The starting design was a nanobody that sat against the β-strands of a Halobacterial output domain-containing protein from Halobacteriales, touching them with all three CDRs and a little of its framework. Every structure and outcome described here reflects how a prediction model saw the interface, and none was measured in a lab.

Target sequence: MDDYERVPVGDWSDVTEHLRELAEDGEVSESDEGIEITVGNATFLVTRDGRVSAEMPLHDFEDGEVEVLYFDHDRGAVRVENGDRSYEFRAPS

Starting nanobody: EVQLVESGGGVVQPGGSLRLSCVASRITVGKISMAWYRQTPGNQRDWLATIMRLGSTKYADSVKGRFTVSRDNAKNTVYLQMNSLRPEDTALYYCRDEVRGYWGQGTLVTVSS

Predicted structure:
């Protein structure tokens, strides 16, 4: 089944730590209100108030009121779920 | 200190157009995601559009096809081009530094015949 680690957006230091790990050598811009990572030609943004945006070569994603992120660092992925929808950002390698 | 200053609001007739500007200081708009929001009567602040660090743009369904977000990195400015304006677009419009959570003070747009 899923090996994703569940990280509530309210646990902000955990969110930023996980996203920094996901970004590896990529660019990170971070504050108490938001964090944005850029890896190659992909960008993932999450704000403390729960807006998520992703910029990828083949896929786009945008959602508000996100409460939880799911990380799988072995796959370099973070998953976003909203009701019956889910989206997975996969950091390019 | 980061400052975001919106301008370009005004009174316009339905079907008209306006271009809003957001001039930033002490941040570089081309290196982070910047967004536009609006606040309608009833104290709602709604997301409208985002321009991401690498240039990709996202829009709320309510404005898609009518509004265009863009930026001019040399002028450190983000724009919102608003076409086919409707009375329900009447609102206070804000730009936001999505990473730092900084808001401008807003520029008022009134769409009225």
């Amino acid at each position: 089944m899923d090996d994703y680690e569940r990280v509530p957006v309210g646990d902000w230091s955990d969110v930023t730590e996980h996203l920094r790990e996901l970004a590896e050598d990529g660019e990170v811009s971070e504050s108490d209100e938001g964090i944005e990572i850029t890896v190659g030609n992909a960008t993932f943004l999450v704000t403390r108030d729960g807006r998520v945006s992703a910029e990828m070569p083949l896929h786009d994603f945008e959602d508000g009121e996100v409460e939880v992120l799911y990380f799988d660092h072995d796959r370099g992925a973070v998953r976003v779920e909203n009701g019956d929808r889910s989206y997975e950002f996969r950091a390019p390698s | 200190e980061v400052q975001l200053v919106e301008s370009g609001g005004g009174v316009v007739q339905p079907g008209g157009s306006l271009r809003l500007s957001c001039v930033a200081s002490r941040i570089t708009v081309g290196k982070i995601s910047m967004a536009w929001y609006r606040q309608t009567p009833g104290n709602q602040r709604d997301w409208l559009a985002t321009i991401m660090r690498l240039g990709s743009t996202k829009y709320a369904d309510s404005v898609k096809g009518r509004f265009t977000v863009s930026r001019d990195n040399a002028k450190n400015t983000v724009y919102l081009q608003m076409n086919s304006l409707r009375p329900e677009d009447t609102a206070l419009y804000y730009c936001r530094d999505e990473v730092r959570g900084y808001w401008g003070q807003g520029t008022l747009v009134t769409v009225s015949s």

Residues are numbered sequentially along each chain, not by an antibody scheme. In the binder's CDR1, Ser33 hydrogen-bonded to target Glu36. In CDR2, Met52 lay over target Thr43, Ser53, Ala54 and Glu55, while Arg53 and Lys58 formed salt bridges with target Glu27 and Asp60, respectively. In CDR3, Arg96 paired with target Asp49, Glu98 rested on target Leu45, and Val99 lay against target Ser29, Glu30 and Glu36. Framework Trp47 leaned on target Arg51 and Glu62. Each mutant was made from the best design so far, the incumbent, and compared with it.

With E98L, in CDR3, predicted affinity rose sharply, and the mutant became the incumbent. The glutamate had held a charged side chain against target Leu45, whereas leucine packed on both Leu45 and Thr47. It probably suited this uncharged patch better, and it also removed a negative charge facing an acidic protein. Among the shifts elsewhere, binder Arg53 gained a hydrogen bond to target Thr38 and binder Val99 reached target Ile35, while binder Ser33 and Gly55 lost backbone hydrogen bonds.

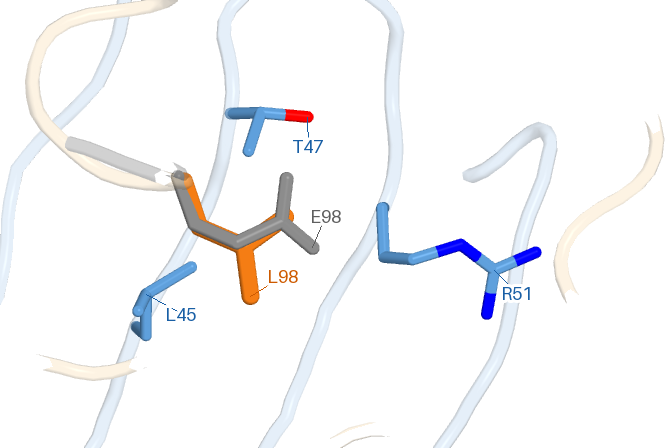
E98L is shown with the old side chain in gray, the new one in orange, and target Leu45, Thr47 and Arg51 in blue. These views use one predicted model apiece and draw its polar contacts as dashes; the text goes by what most predictions agree on, which may be fewer bonds.

S33E, in CDR1, was predicted to weaken binding severely. The serine had hydrogen-bonded to target Glu36, and the mutant could not be placed on the target with confidence. A likely cause was the exchange of a small hydroxyl for a longer, negatively charged side chain that Glu36 would repel.

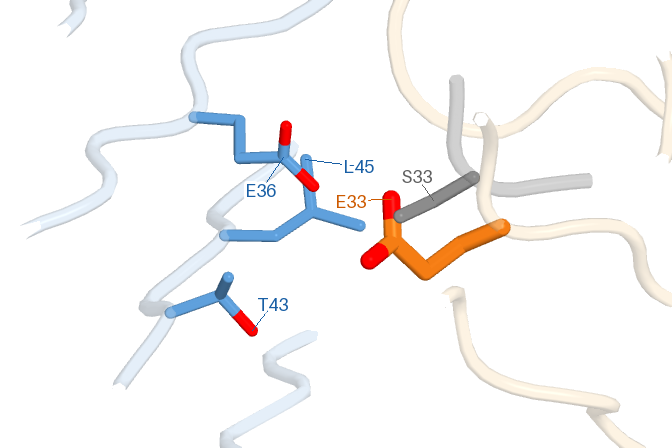
S33E is shown beside target Glu36, Thr43 and Leu45.

The CDR2 mutant L54V far outperformed the incumbent in silico and replaced it. Leucine had packed on target Asn41 and Glu55, with a backbone hydrogen bond to the latter, yet valine only grazed Thr43. Around it, binder Arg53 gained a salt bridge to target Glu36 and binder Lys58 gained one to target Glu55, although binder Met52 and Ser56 gave up contacts with Glu55. The smaller side chain may have let the loop settle into better charge pairing.

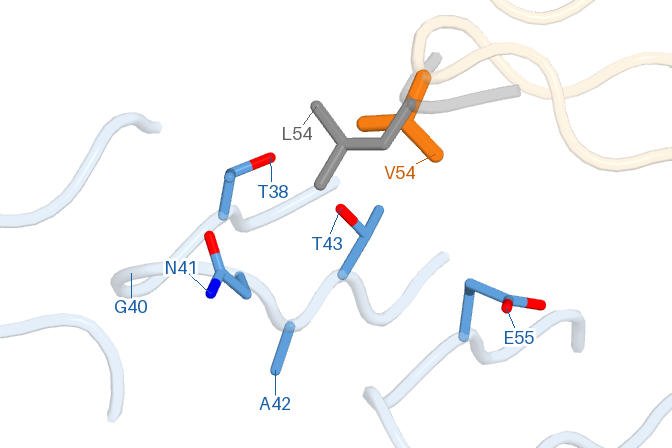
L54V is drawn with nearby target residues, including Asn41, Thr43 and Glu55.

Predicted affinity fell steeply with V99F, in CDR3. Valine had nestled among target Ser29, Glu30, Ile35 and Leu45, with its backbone hydrogen-bonded to Ser31 and Gly34. No reliable binding mode emerged with phenylalanine, whose ring was presumably too large to fit while the backbone stayed within bonding distance.

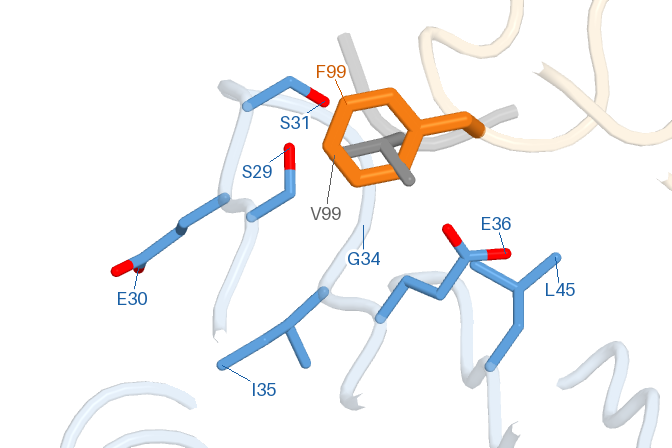
V99F appears among target Ser29, Glu30, Ser31, Gly34, Ile35 and Leu45.

R53L, in CDR2, was predicted to impair binding greatly. Arginine had formed salt bridges with target Glu27 and Glu36 and a hydrogen bond to Thr38, and the leucine mutant had no dependable placement. Leucine could make none of those bonds, and it would also put a greasy group beside the carboxylates. This mutant alone could not separate the two effects.

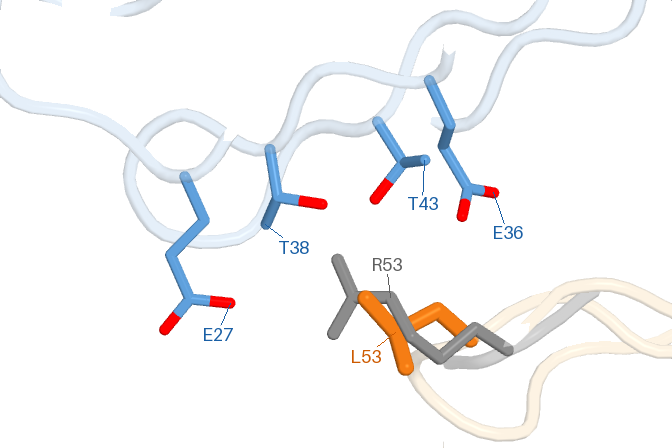
R53L is shown with target Glu27, Glu36, Thr38 and Thr43.

The CDR3 mutation G101S underperformed in silico by a wide margin. Glycine had only brushed target Glu33, so its contacts did not explain why the modelled complex became uncertain. The loop may need a backbone conformation that glycine adopts easily, or it may have no room for a side chain here.

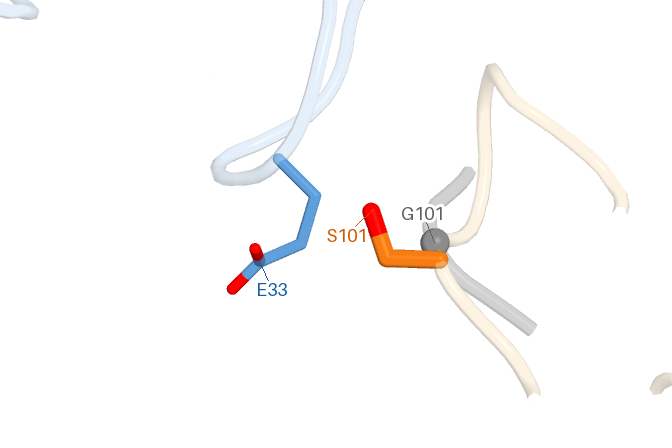
G101S is laid onto the incumbent's pose near target Glu33.

S56N, in CDR2, was predicted to weaken binding. Like serine, asparagine packed against target Glu55, and it hydrogen-bonded to that residue too, but over in CDR3, binder Val99 lost its contact with target Ile35. Accommodating the larger amide may have shifted the binder at the expense of packing elsewhere.

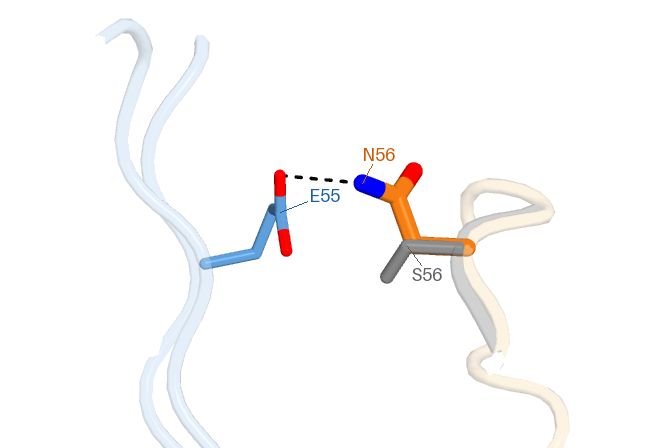
S56N is drawn next to target Glu55.

With R100K, in CDR3, predicted affinity fell. Arginine had made only glancing contact with target Ser29, Ser31 and Glu33, and lysine made similarly light contact with Glu30, Ser31 and Glu33. These contacts did not account for the drop, but keeping the positive charge was evidently not enough.

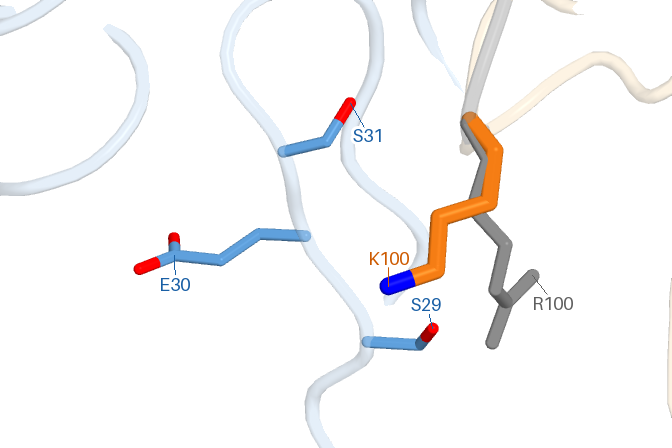
R100K is shown alongside target Ser29, Glu30 and Ser31.

K58F, in CDR2, was predicted to improve binding and was carried forward with E98L and L54V. Lysine had formed salt bridges with target Glu55 and Asp60 while lying against Asp60 and Glu62. Phenylalanine gave up the charge pairs but spread across Asp60, Phe61 and Glu62, and binder Val54 now packed properly on target Thr43. Exposed salt bridges often contribute little because water competes for them, so a broad ring covering this strand may have been worth more.

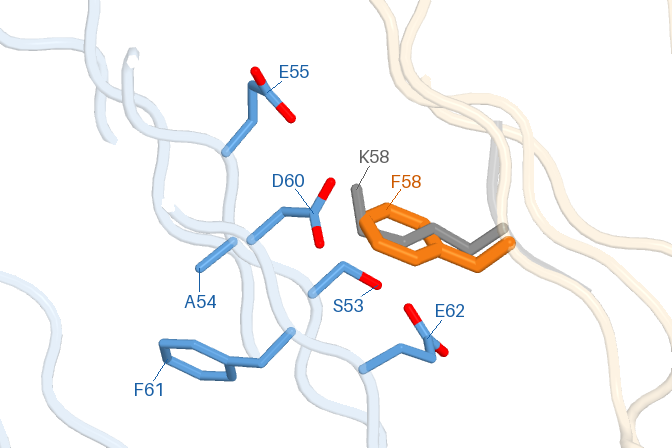
K58F appears with target residues including Glu55, Asp60, Phe61 and Glu62.

The CDR2 mutant T50V underperformed the new incumbent in silico. Threonine had lightly touched target Ser53 and Glu62, whereas valine grazed only Ser53, and binder Met52 lost its packing on target Ala54. Since the two side chains are nearly the same shape, the hydroxyl probably mattered, perhaps by suiting the polar surroundings or helping to position CDR2.

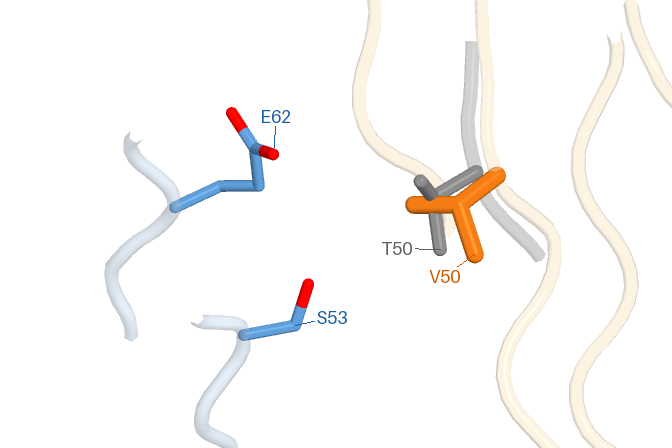
T50V is shown near target Ser53 and Glu62.

G101I, in CDR3, was predicted to impair binding severely. As with serine, replacing a glycine that scarcely met target Glu33 left no trustworthy model of the complex. A small polar residue and a bulky nonpolar one had now fared alike, which pointed to a need for glycine itself.

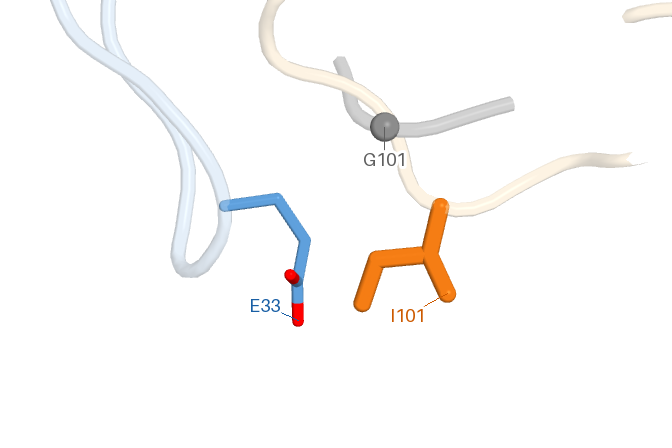
G101I is superimposed on the incumbent's pose beside target Glu33.

V99H, also in CDR3, brought a large fall in predicted affinity. Valine's close fit against target Ser29, Glu30, Ile35 and Leu45 gave way to a complex that could not be modelled confidently. Histidine is more polar than phenylalanine, but both carry rings, so size and shape were the likelier problem.

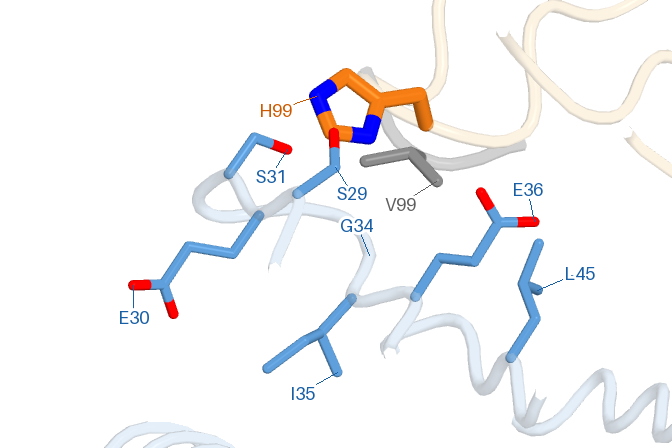
V99H is laid onto the incumbent's pose among target Ser29, Glu30, Ser31, Gly34, Ile35 and Leu45.

The CDR3 mutant R100W badly underperformed in silico. Tryptophan packed on target Ser31, which arginine had merely skimmed, and binder Phe58 gained contact with target Ser53. However, binder Val99 came away from target Leu45, suggesting that the bulky indole made its own contact at the cost of its neighbor's fit.

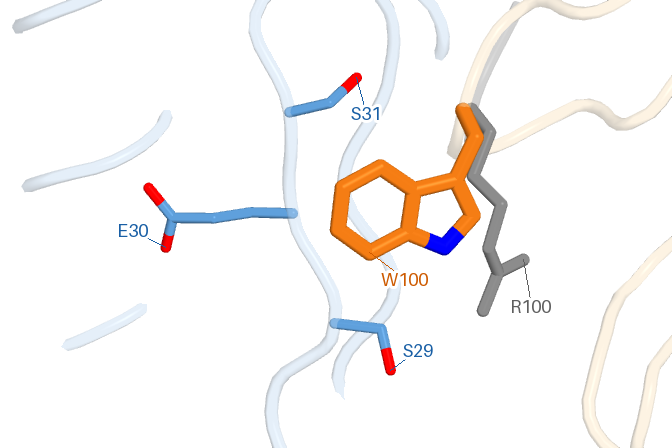
R100W is drawn with target Ser29, Glu30 and Ser31.

M52Q, in CDR2, was predicted to weaken binding greatly. Methionine had stretched over the small side chains of target Thr43, Ser53 and Ala54, and with glutamine the binder found no convincing position. The two residues have similar reach, so the likely penalty came from burying a polar amide where a flexible, nonpolar side chain had been.

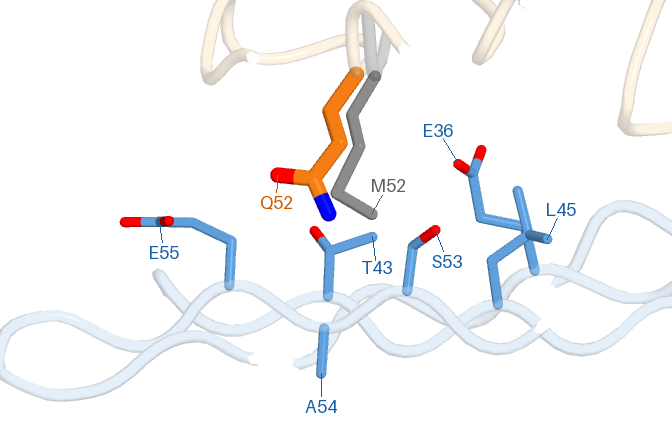
M52Q is overlaid on the incumbent's pose with target residues including Thr43, Ser53 and Ala54.

Predicted affinity fell sharply with F58Y, in CDR2. Phenylalanine had covered target Asp60, Phe61 and Glu62, and adding just a hydroxyl left the binder's placement in doubt. That group may have been crowded or buried without a partner, though there was no reliable structure to show which.

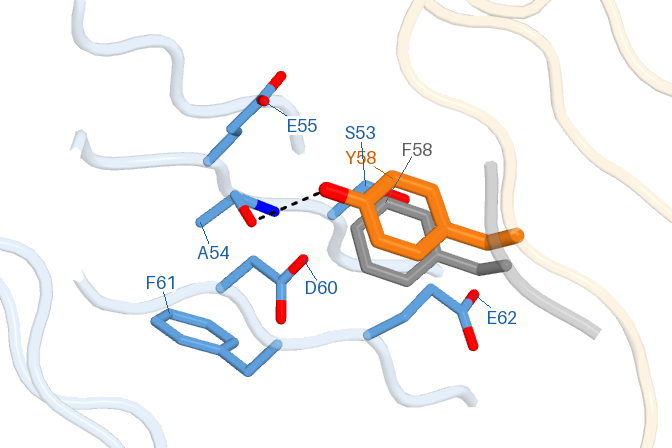
F58Y is shown with target Ser53, Ala54, Glu55, Asp60, Phe61 and Glu62.

R53G, in CDR2, left predicted affinity about unchanged, and the incumbent stayed. The salt bridges to target Glu27 and Glu36 and the hydrogen bond to Thr38 all disappeared, glycine made no lasting contact, and binder Val54 lost its packing on target Thr43. The result for R53L was therefore hard to blame on lost bonds alone. More plausibly, leucine itself was unwelcome in this polar spot, while arginine's bonds brought little net gain or glycine's flexibility made up for them.

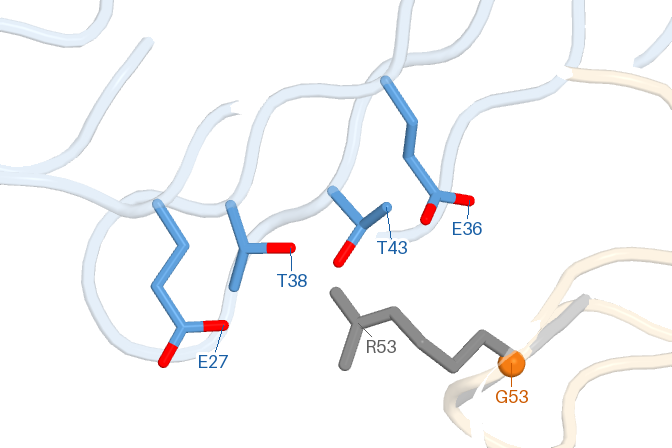
R53G appears beside target Glu27, Glu36, Thr38 and Thr43.

R100Y, in CDR3, was predicted to impair binding heavily. Tyrosine only skimmed target Ser29, Glu30, Ser31 and Glu33, much as arginine had skimmed that stretch, and binder Phe58 gained contact with target Ser53, so the contacts offered no explanation. With lysine and tryptophan also disfavored, arginine may have supported the loop or complemented the acidic surface in a way the others could not.

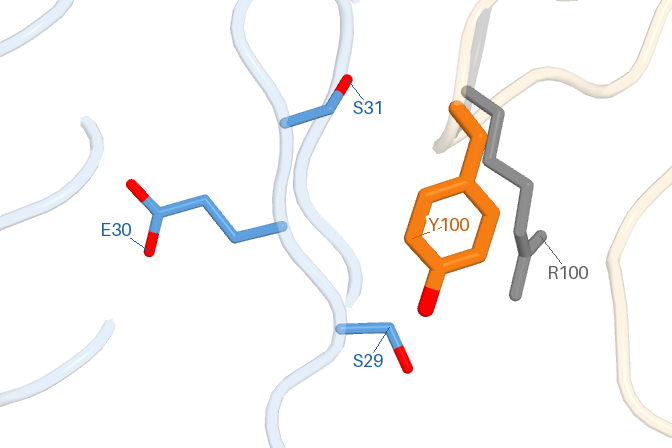
R100Y is shown next to target Ser29, Glu30 and Ser31.

The best design overall was E98L+L54V+K58F, which far outperformed the starting nanobody in silico and had a confidently predicted interface.

Final nanobody: EVQLVESGGGVVQPGGSLRLSCVASRITVGKISMAWYRQTPGNQRDWLATIMRVGSTFYADSVKGRFTVSRDNAKNTVYLQMNSLRPEDTALYYCRDLVRGYWGQGTLVTVSS

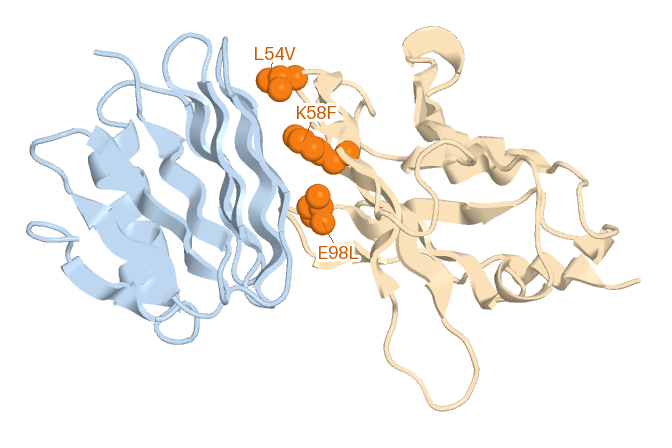
The final complex is shown with the target in pale blue, the binder in pale orange, and the side chains of E98L+L54V+K58F as orange spheres.

Although this target was rich in acidic residues, the predictions favored well-fitted nonpolar side chains at the binder positions that carried the interface. In CDR3, that meant leucine at 98 on target Leu45 and Thr47, and a compact valine at 99 with its backbone bonded to target Ser31 and Gly34. In CDR2, it meant methionine at 52 over target Thr43, Ser53 and Ala54, valine rather than leucine at 54, and phenylalanine at 58 across target Asp60 to Glu62.

Around that core, the predictions favored keeping the binder's small hydroxyl residues Ser33, Thr50 and Ser56, along with Arg100 and Gly101, which mattered despite hardly touching the target. Binder position 53 accepted arginine or glycine, but not leucine. Binder Trp47 and Arg96 retained their contacts but were never varied, so their importance remained untested. The things to avoid in the binder were acidic side chains at 33 and 98, rings at 99 and 100, added polar groups at 52 and on the ring at 58, and side chains at 101.